# Mutating a minibinder against a HAD-superfamily class IIA hydrolase

The surface covered by the binder combined a positively charged patch, flanking tyrosine and histidine side chains, and a partly hydrophobic stretch of strand and loop. It belonged to a HAD-superfamily class IIA hydrolase (TIGR01459) from the Bacteroidota/Chlorobiota group. No binder here was made or tested; all structures and binding effects were computed.

Target sequence: MTTQKFSAISAPYKAILLDSYGVLRNHRGLIPGVVETVERLRKEGKVIRVLTNNAARSPEAAAKNLVKYGLHGIPAEEIITSGATTRHFLTHKIQAGKVAYLGTPQSAEYIFSAGLEAVAVADVDMARLDEIKAVAFLDDEGYDMNHDLNKLINLLRRCQVPVVVANTDLLYPVSANDVALATGSIARLAEYVLGRRFVSFGKPASQMFQFAIDSMAGQAPDLTPADILMVGDTLHTDILGGNTFGVSTALVLSGNTQPETAELEIRSSGILPDFVCSSIGD

Starting binder sequence: SQMMFRHVTDIQDNVEENENITVEQLEYILRHLRRILADAKDEELKQYIQKVIKVAEKRLEEVKAEQ

Backbone model:
């Protein structure tokens, strides 16, 4: 597989959207050359945003994490987390009322922080569904998959309310060899059964990319999708999301997608990046 | 394997950054990390998990001292 240097790939773009893990840092710390690359992009006048599917971490916590590893040049307002975009939607589009949720009591903080009332799906009174203004998939834990998910399905068959998905991740590891279903998989099951689409926050969902563009309006009011490059390590989130949204995409081989398997993964998935580079640090 | 590196990295960050982490949460994390370590075959992954276990043990001592 032929790769290009990131400095050449990024040159014609006015805005650079960066994934965090696998692009900026990994388990070893910062990806080599990242500090210099961020400094270069700033000097060239590029607008930078970090897009991360971390639903639990605030933009402020994410910025502090990068500073902890030596990357000082990306403030919290340039970091977009799936959690923060979820809270923004609840605050501005739902505005008032009661939200029924699948998740832990701790995950209900998404709803409370938006100024809304919360009720676990298990506790919803099916005779009083007019009180429910939205439904939220917040976590894969805290409810009975069989009983409560079936109840949610029947709730949504009976009321026409927005459905919010706070995290699009499909799986998470539970041991070295085993995985469990994450919130995104459970929400996709419900979407499939109901024949409708939910409002999802997190890559590849277009809402995440639209939020990023909207956040850049003050710095670069004339940006179009042609001016934007999405850089990520994962075909099914970063590259698919960027392609679907209509921005250019660069796959790095420093994270989830490895040099040894990248060509096969691209070919078998049909998810085609516009560019491939070893890392953003060249 | 890259999924597991990311997962353990998320655990490390939570242990180091969560100001409200509890003794019970840290004890759960340590049991989880030890289960993962026992099943891990990749040497780099093993060494990384061992590092994060030490981080969690240190944090556990700190949180106990604050009680």
């Amino acid at each position: 597989m032929t790769t290009q240097k990131f400095s050449a790939i990024s040159a014609p773009y006015k805005a650079i959207l960066l994934d965090s893990y696998g692009v900026l840092r990994n388990h070893r710390g910062l990806i080599p050359g990242v500090v210099e690359t961020v400094e270069r992009l700033r000097k060239e006048g590029k607008v930078i945003r970090v897009l991360t599917n971390n639903a639990a971490r605030s933009p402020e916590a994410a910025a502090k994490n990068l500073v902890k590893y030596g990357l000082h040049g990306i403030p919290a307002e340039e970091i977009i987390t799936s959690g923060a975009t979820t809270r923004h939607f609840l605050t501005h589009k739902i505005q008032a009322g009661k939200v029924a949720y699948l998740g832990t009591p701790q995950s209900a903080e998404y709803i409370f922080s938006a100024g809304l009332e919360a009720v676990a799906v298990a506790d919803v009174d099916m005779a009083r569904l007019d009180e429910i203004k939205a439904v939220a998939f917040l976590d894969d834990e805290g409810y009975d998959m069989n009983h409560d998910l079936n109840k949610l399905i029947n709730l949504l068959r009976r009321c026409q309310v927005p459905v919010v998905v706070a995290n699009t991740d499909l799986l998470y590891p539970v041991s070295a060899n085993d995985v469990a279903l994450a919130t995104g998989s459970i929400a996709r099951l419900a979407e499939y059964v109901l024949g409708r689409r939910f409002v999802s926050f997190g890559k590849p969902a277009s809402q995440m990319f639209q939020f990023a563009i909207d956040s850049m309006a003050g710095q670069a009011p004339d940006l179009t999708p042609a001016d934007i490059l999405m850089v990520g390590d994962t075909l099914h989130t970063d590259i698919l999301g960027g392609n679907t949204f209509g921005v250019s995409t660069a796959l790095v081989l420093s994270g989830n997608t490895q040099p040894e398997t990248a060509e096969l993964e691209i070919r078998s998935s049909g998810i085609l990046p516009d560019f491939v580079c070893s890392s953003i640090g060249d | 394997s890259q999924m597991m590196f990311r997962h353990v990295t998320d655990i490390q960050d939570n242990v180091e950054e969560n100001e409200n982490i509890t003794v019970e949460q840290l004890e759960y994390i340590l049991r989880h990390l030890r289960r993962i370590l026992a099943d891990a075959k990749d040497e780099e992954l093993k060494q990384y998990i061992q590092k994060v276990i030490k981080v969690a043990e240190k944090r556990l001592e700190e949180v106990k001292a604050e009680q």

The binder had 67 residues in three helices. Helix 1 ran past the target's Pro173 and Tyr21 to the basic patch of Arg25, Arg57 and Lys68. Helix 2 lay beside the target's Val174 and Ala176, and helix 3 met its His27 and Arg28. Each trial mutated the best design so far, the incumbent, and was compared with it.

## Trial 1: E16K

E16K, in helix 1, was predicted to be deleterious. The binder's Glu16 had formed a salt bridge with the target's Lys68, and the variant had no reliable pose. Reversing the charge probably turned attraction into repulsion. The starting design remained the incumbent.

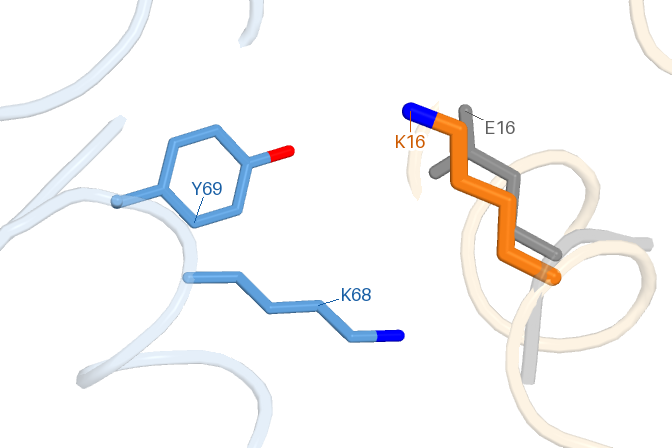
E16K near the target's Lys68 and Tyr69, with the old side chain gray, the new one orange and target residues blue. Throughout, dashed lines are the polar contacts of just the one model drawn; the description keeps to bonds found in a majority of the models.

## Trial 2: D13E and E44D

Pairing D13E with E44D was also deleterious in the prediction, and neither was kept. In helix 1, Asp13 had made salt bridges with the target's Arg25, Arg57 and Lys68, and hydrogen bonds with its Asn65 and Tyr69. In helix 3, Glu44 had hydrogen-bonded to the target's His27 and paired with its Arg28. The variant could not be placed with confidence. Both mutations preserved charge, suggesting that side-chain length mattered at one or both positions.

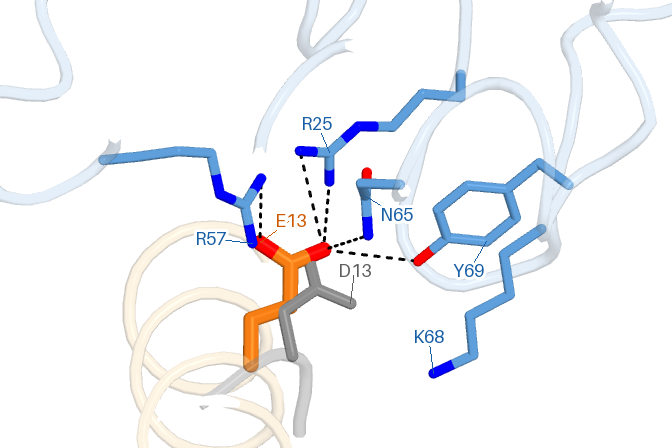
D13E among the target's Arg25, Arg57, Asn65, Lys68 and Tyr69.

## Trial 3: D13Q

On its own, D13Q was predicted to be strongly deleterious and was discarded. No dependable pose emerged. Glutamine can hydrogen-bond, but it is longer than aspartate and uncharged, so it probably could not replace Asp13's salt bridges in the target's basic patch.

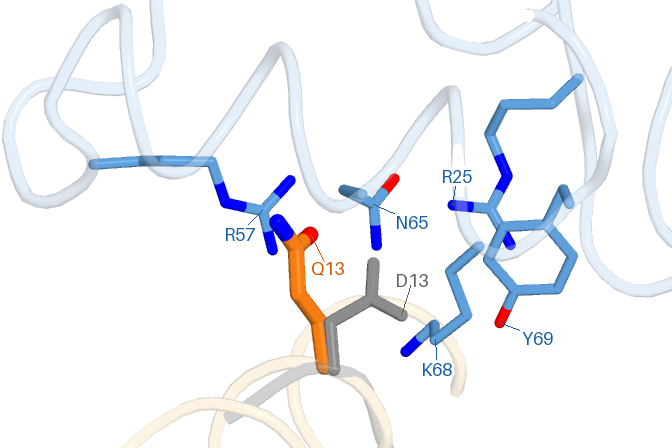
D13Q laid onto the earlier design's pose, beside the target's Arg25, Arg57, Asn65, Lys68 and Tyr69.

## Trial 4: M3E and D13P

A strongly deleterious prediction followed M3E with D13P, and the incumbent stood. Met3, early in helix 1, had rested against the target's Pro173; the variant's placement was uncertain. Glutamate put charge at a hydrophobic contact, while proline removed Asp13's carboxylate and could distort the helix. Either might have been responsible.

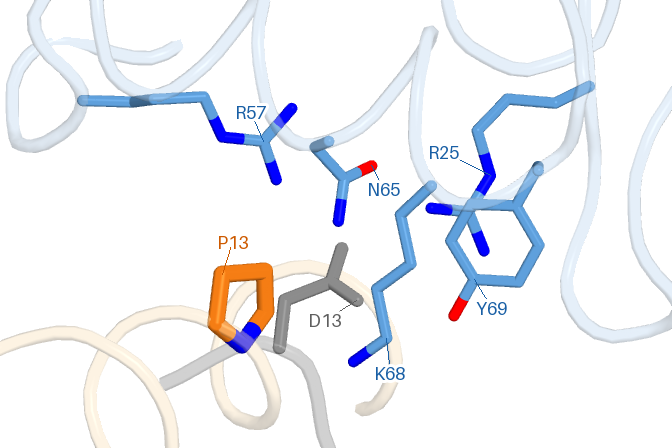
D13P facing the target's Arg25, Arg57, Asn65, Lys68 and Tyr69.

## Trial 5: F5H, E17S and E44S

Together, F5H, E17S and E44S were predicted to be deleterious and were dropped. In helix 1, Phe5 had packed against the target's His27, while Glu17 had made salt bridges with its Arg57 and Lys68 and a hydrogen bond with its Asn65. No trustworthy pose was found. Short, neutral serines could not reproduce the ion pairs of Glu17 and Glu44, and histidine is more polar than phenylalanine, but the effects could not be separated.

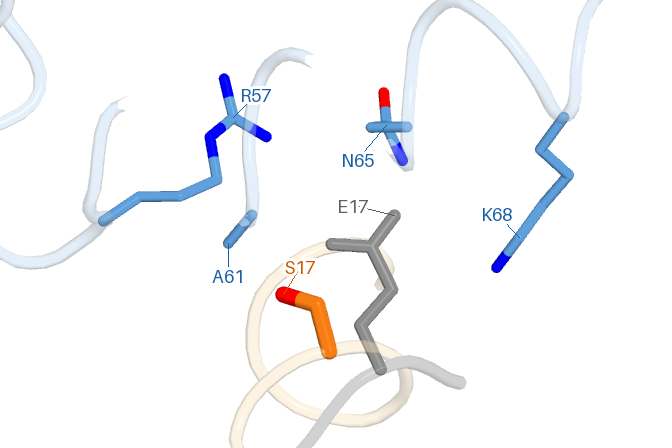
E17S near the target's Arg57, Ala61, Asn65 and Lys68.

## Trial 6: F5I and E17S

The combination of F5I and E17S was computed to be strongly deleterious, leaving the incumbent in place. The binding geometry was again unresolved. Isoleucine kept position 5 hydrophobic but offered the target's His27 no flat ring. Because Glu17's charge disappeared too, ring shape was only one possible explanation.

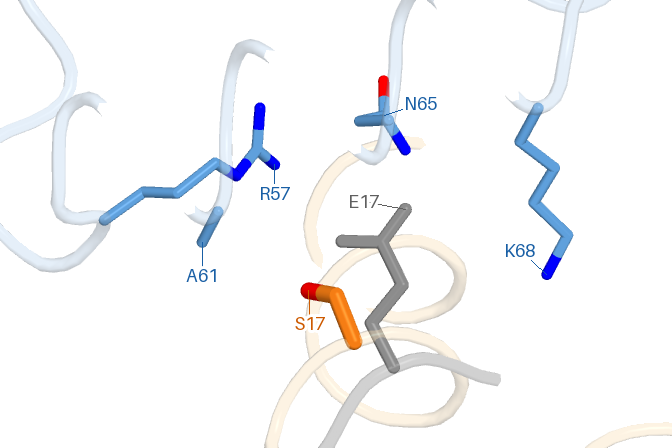
E17S beside the target's Arg57, Ala61, Asn65 and Lys68.

## Trial 7: I36Y

I36Y, in helix 2, was predicted to be beneficial and gave a new incumbent. Ile36 had only grazed the target's Ser175 and Ala176, whereas Tyr36 packed against its Val174 and Ser175. The binder's Met3 also gained contact with the target's Tyr172. The larger ring probably covered loop surface that isoleucine could scarcely reach.

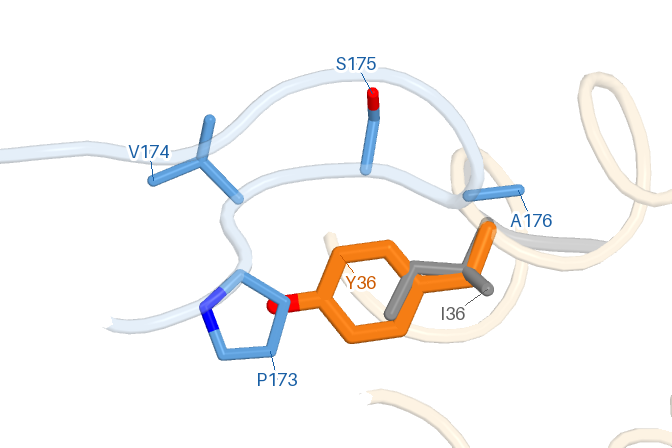
I36Y beside the target's Pro173, Val174, Ser175 and Ala176.

## Trial 8: Q2T and F5L

For Q2T with F5L, the prediction was strongly deleterious, so neither was retained. At the start of helix 1, Gln2 had touched the target's Asn256, and Phe5 had lain against its His27. The variant lacked a convincing pose. Threonine's shorter reach, the loss of the aromatic ring, or both may have loosened this end of the helix.

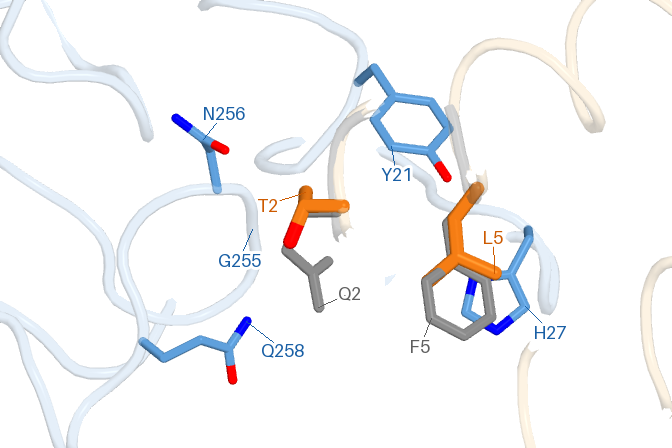
Q2T and F5L with the target's Tyr21, His27, Gly255, Asn256 and Gln258.

## Trial 9: R6K and Y48F

R6K and Y48F were jointly predicted to be beneficial, and both were carried forward. In helix 1, Lys6 packed against the target's Tyr21 as Arg6 had, and restored a backbone hydrogen bond to it that the starting design had made but the incumbent lacked. In helix 3, Phe48 kept Tyr48's contact with the target's His27, suggesting that the hydroxyl was dispensable. Neither mutation could be credited alone.

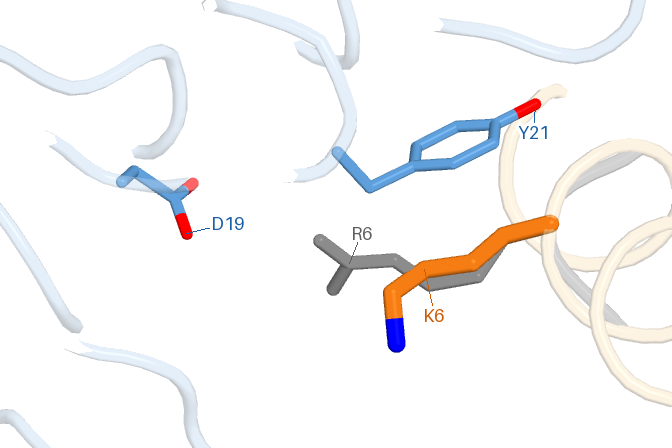
R6K near the target's Asp19 and Tyr21.

## Trial 10: N14D, H32K and E66A

The prediction for N14D, H32K and E66A, one in each helix, was beneficial, and this variant became the incumbent. None of these positions touched the target consistently before or after; His32's original contact with the target's Val174 had already faded. The contacts therefore did not explain the gain, though long-range electrostatics or helix stability might have contributed.

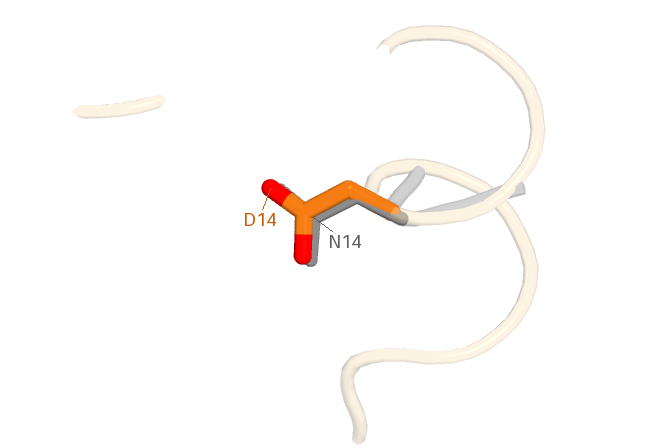
N14D, with no target residue close enough to be drawn.

## Trial 11: F5P

F5P was predicted to be strongly deleterious and was rejected. Pro5 still touched the target's His27, but the binder's Glu44 lost its hydrogen bond to that residue, and Glu17 stopped packing against the target's Asn65. Proline lacks both an aromatic ring and a backbone amide hydrogen, so it may have disturbed helix 1 and shifted the wider interface.

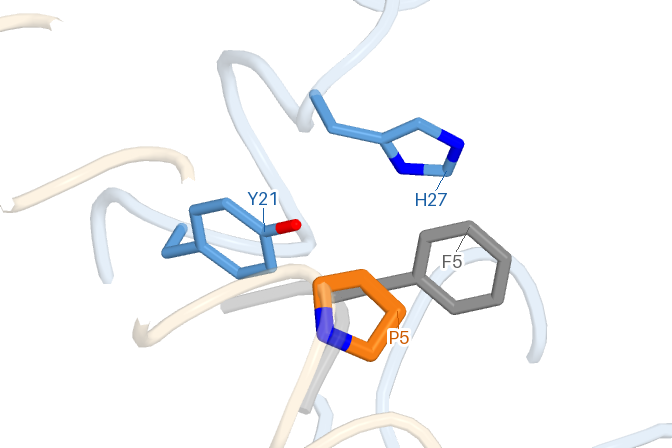
F5P beside the target's Tyr21 and His27.

## Trial 12: H7M, D13E and E44Y

Combining H7M, D13E and E44Y was strongly deleterious in the prediction, and the incumbent was unchanged. In helix 1, Met7 kept His7's contact with the target's Pro173 and added its Tyr172. Glu13 still paired with the target's Arg25 and Arg57, but lost the Lys68 salt bridge and Asn65 hydrogen bond. Tyr44 held the target's His27 but gave up the Arg28 salt bridge.

Elsewhere, the binder's Asp10 engaged the target's Arg25 and Arg57, and its Glu19 paired with the target's Lys64. These additions apparently did not compensate for the disrupted network.

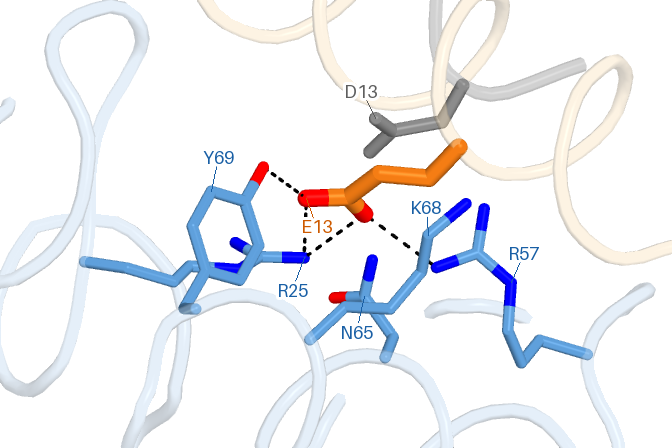
D13E surrounded by the target's Arg25, Arg57, Asn65, Lys68 and Tyr69.

## Trial 13: D13S, E44Y and F48Y

D13S, E44Y and F48Y drew a strongly deleterious prediction and were set aside. Ser13 hydrogen-bonded to the target's Arg57 and Asn65 but lost all of Asp13's salt bridges, and Glu17 let go of the target's Lys68. Tyr44 hydrogen-bonded to the target's His27 and Arg28, while Tyr48 still packed on His27. The binder's Tyr28 gained a hydrogen bond to the target's Glu141. Neutral hydrogen bonds were probably poor substitutes for the lost charge pairing.

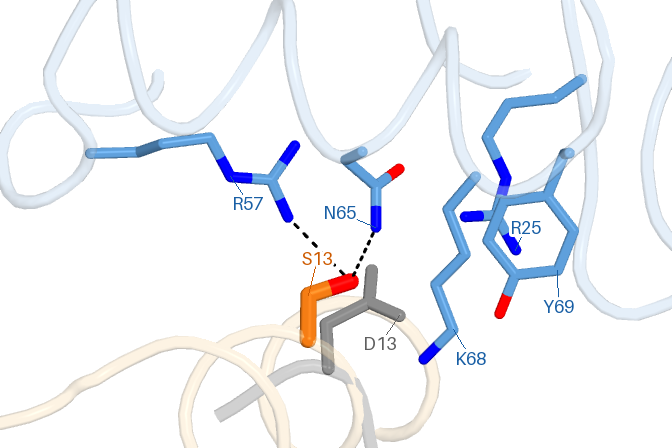
D13S facing the target's Arg25, Arg57, Asn65, Lys68 and Tyr69.

## Trial 14: R35F

R35F, in helix 2, was predicted to be neutral and was not adopted. Arg35 had hydrogen-bonded to the backbone of the target's Val174, whereas Phe35 packed against its Ser175. The two interactions may have been worth about the same.

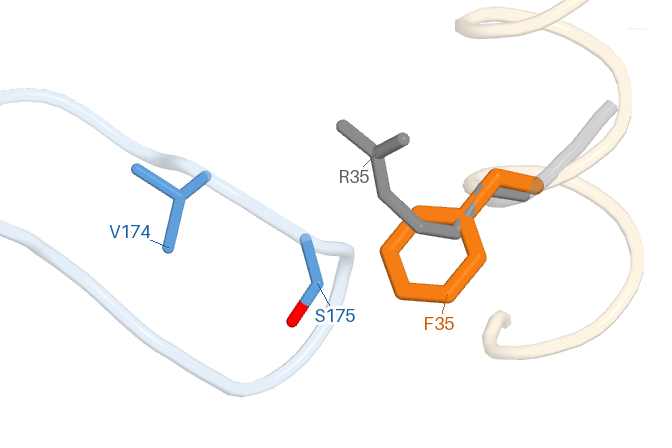
R35F beside the target's Val174 and Ser175.

## What this target wants from a binder

The best design came from trial 10 and carried R6K, N14D, H32K, I36Y, Y48F and E66A. It had a confidently modelled interface and was predicted to be far better than the start.

Final binder sequence: SQMMFKHVTDIQDDVEENENITVEQLEYILRKLRRYLADAKDEELKQFIQKVIKVAEKRLEEVKAAQ

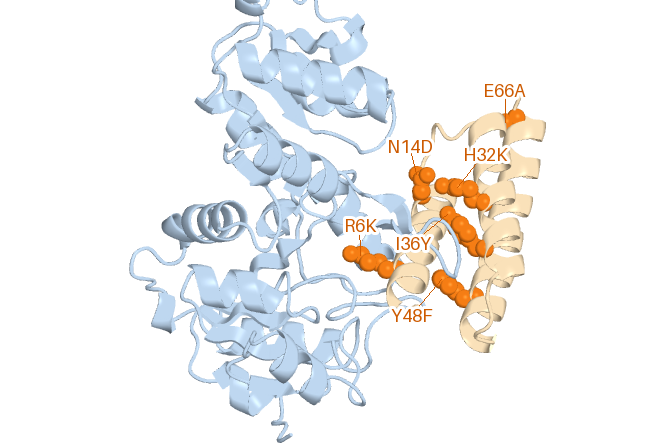
The final complex, with the target pale blue, the binder pale orange and side chains that differ from the start as orange spheres.

The predictions favored acidic binder side chains opposite the target's basic residues: Asp13, Glu16 and Glu17 at the patch of Arg25, Arg57 and Lys68, and Glu44 at Arg28. Every variant that replaced one of these acids fared worse, although only positions 13 and 16 were changed alone.

They also favored aromatic packing, with Tyr36 against the target's Val174 and Ser175, and Phe5 and Phe48 against its His27. The evidence was clearest for Tyr36. The binder's Met3, Met4 and His7 covered the target's Pro173, and Lys6 and Thr9 covered its Tyr21, while position 35 accepted arginine or phenylalanine.

The predictions argued against reversing or removing the interface's negative charges, resizing Asp13, putting proline in helix 1, or trading established salt bridges for additional contacts elsewhere.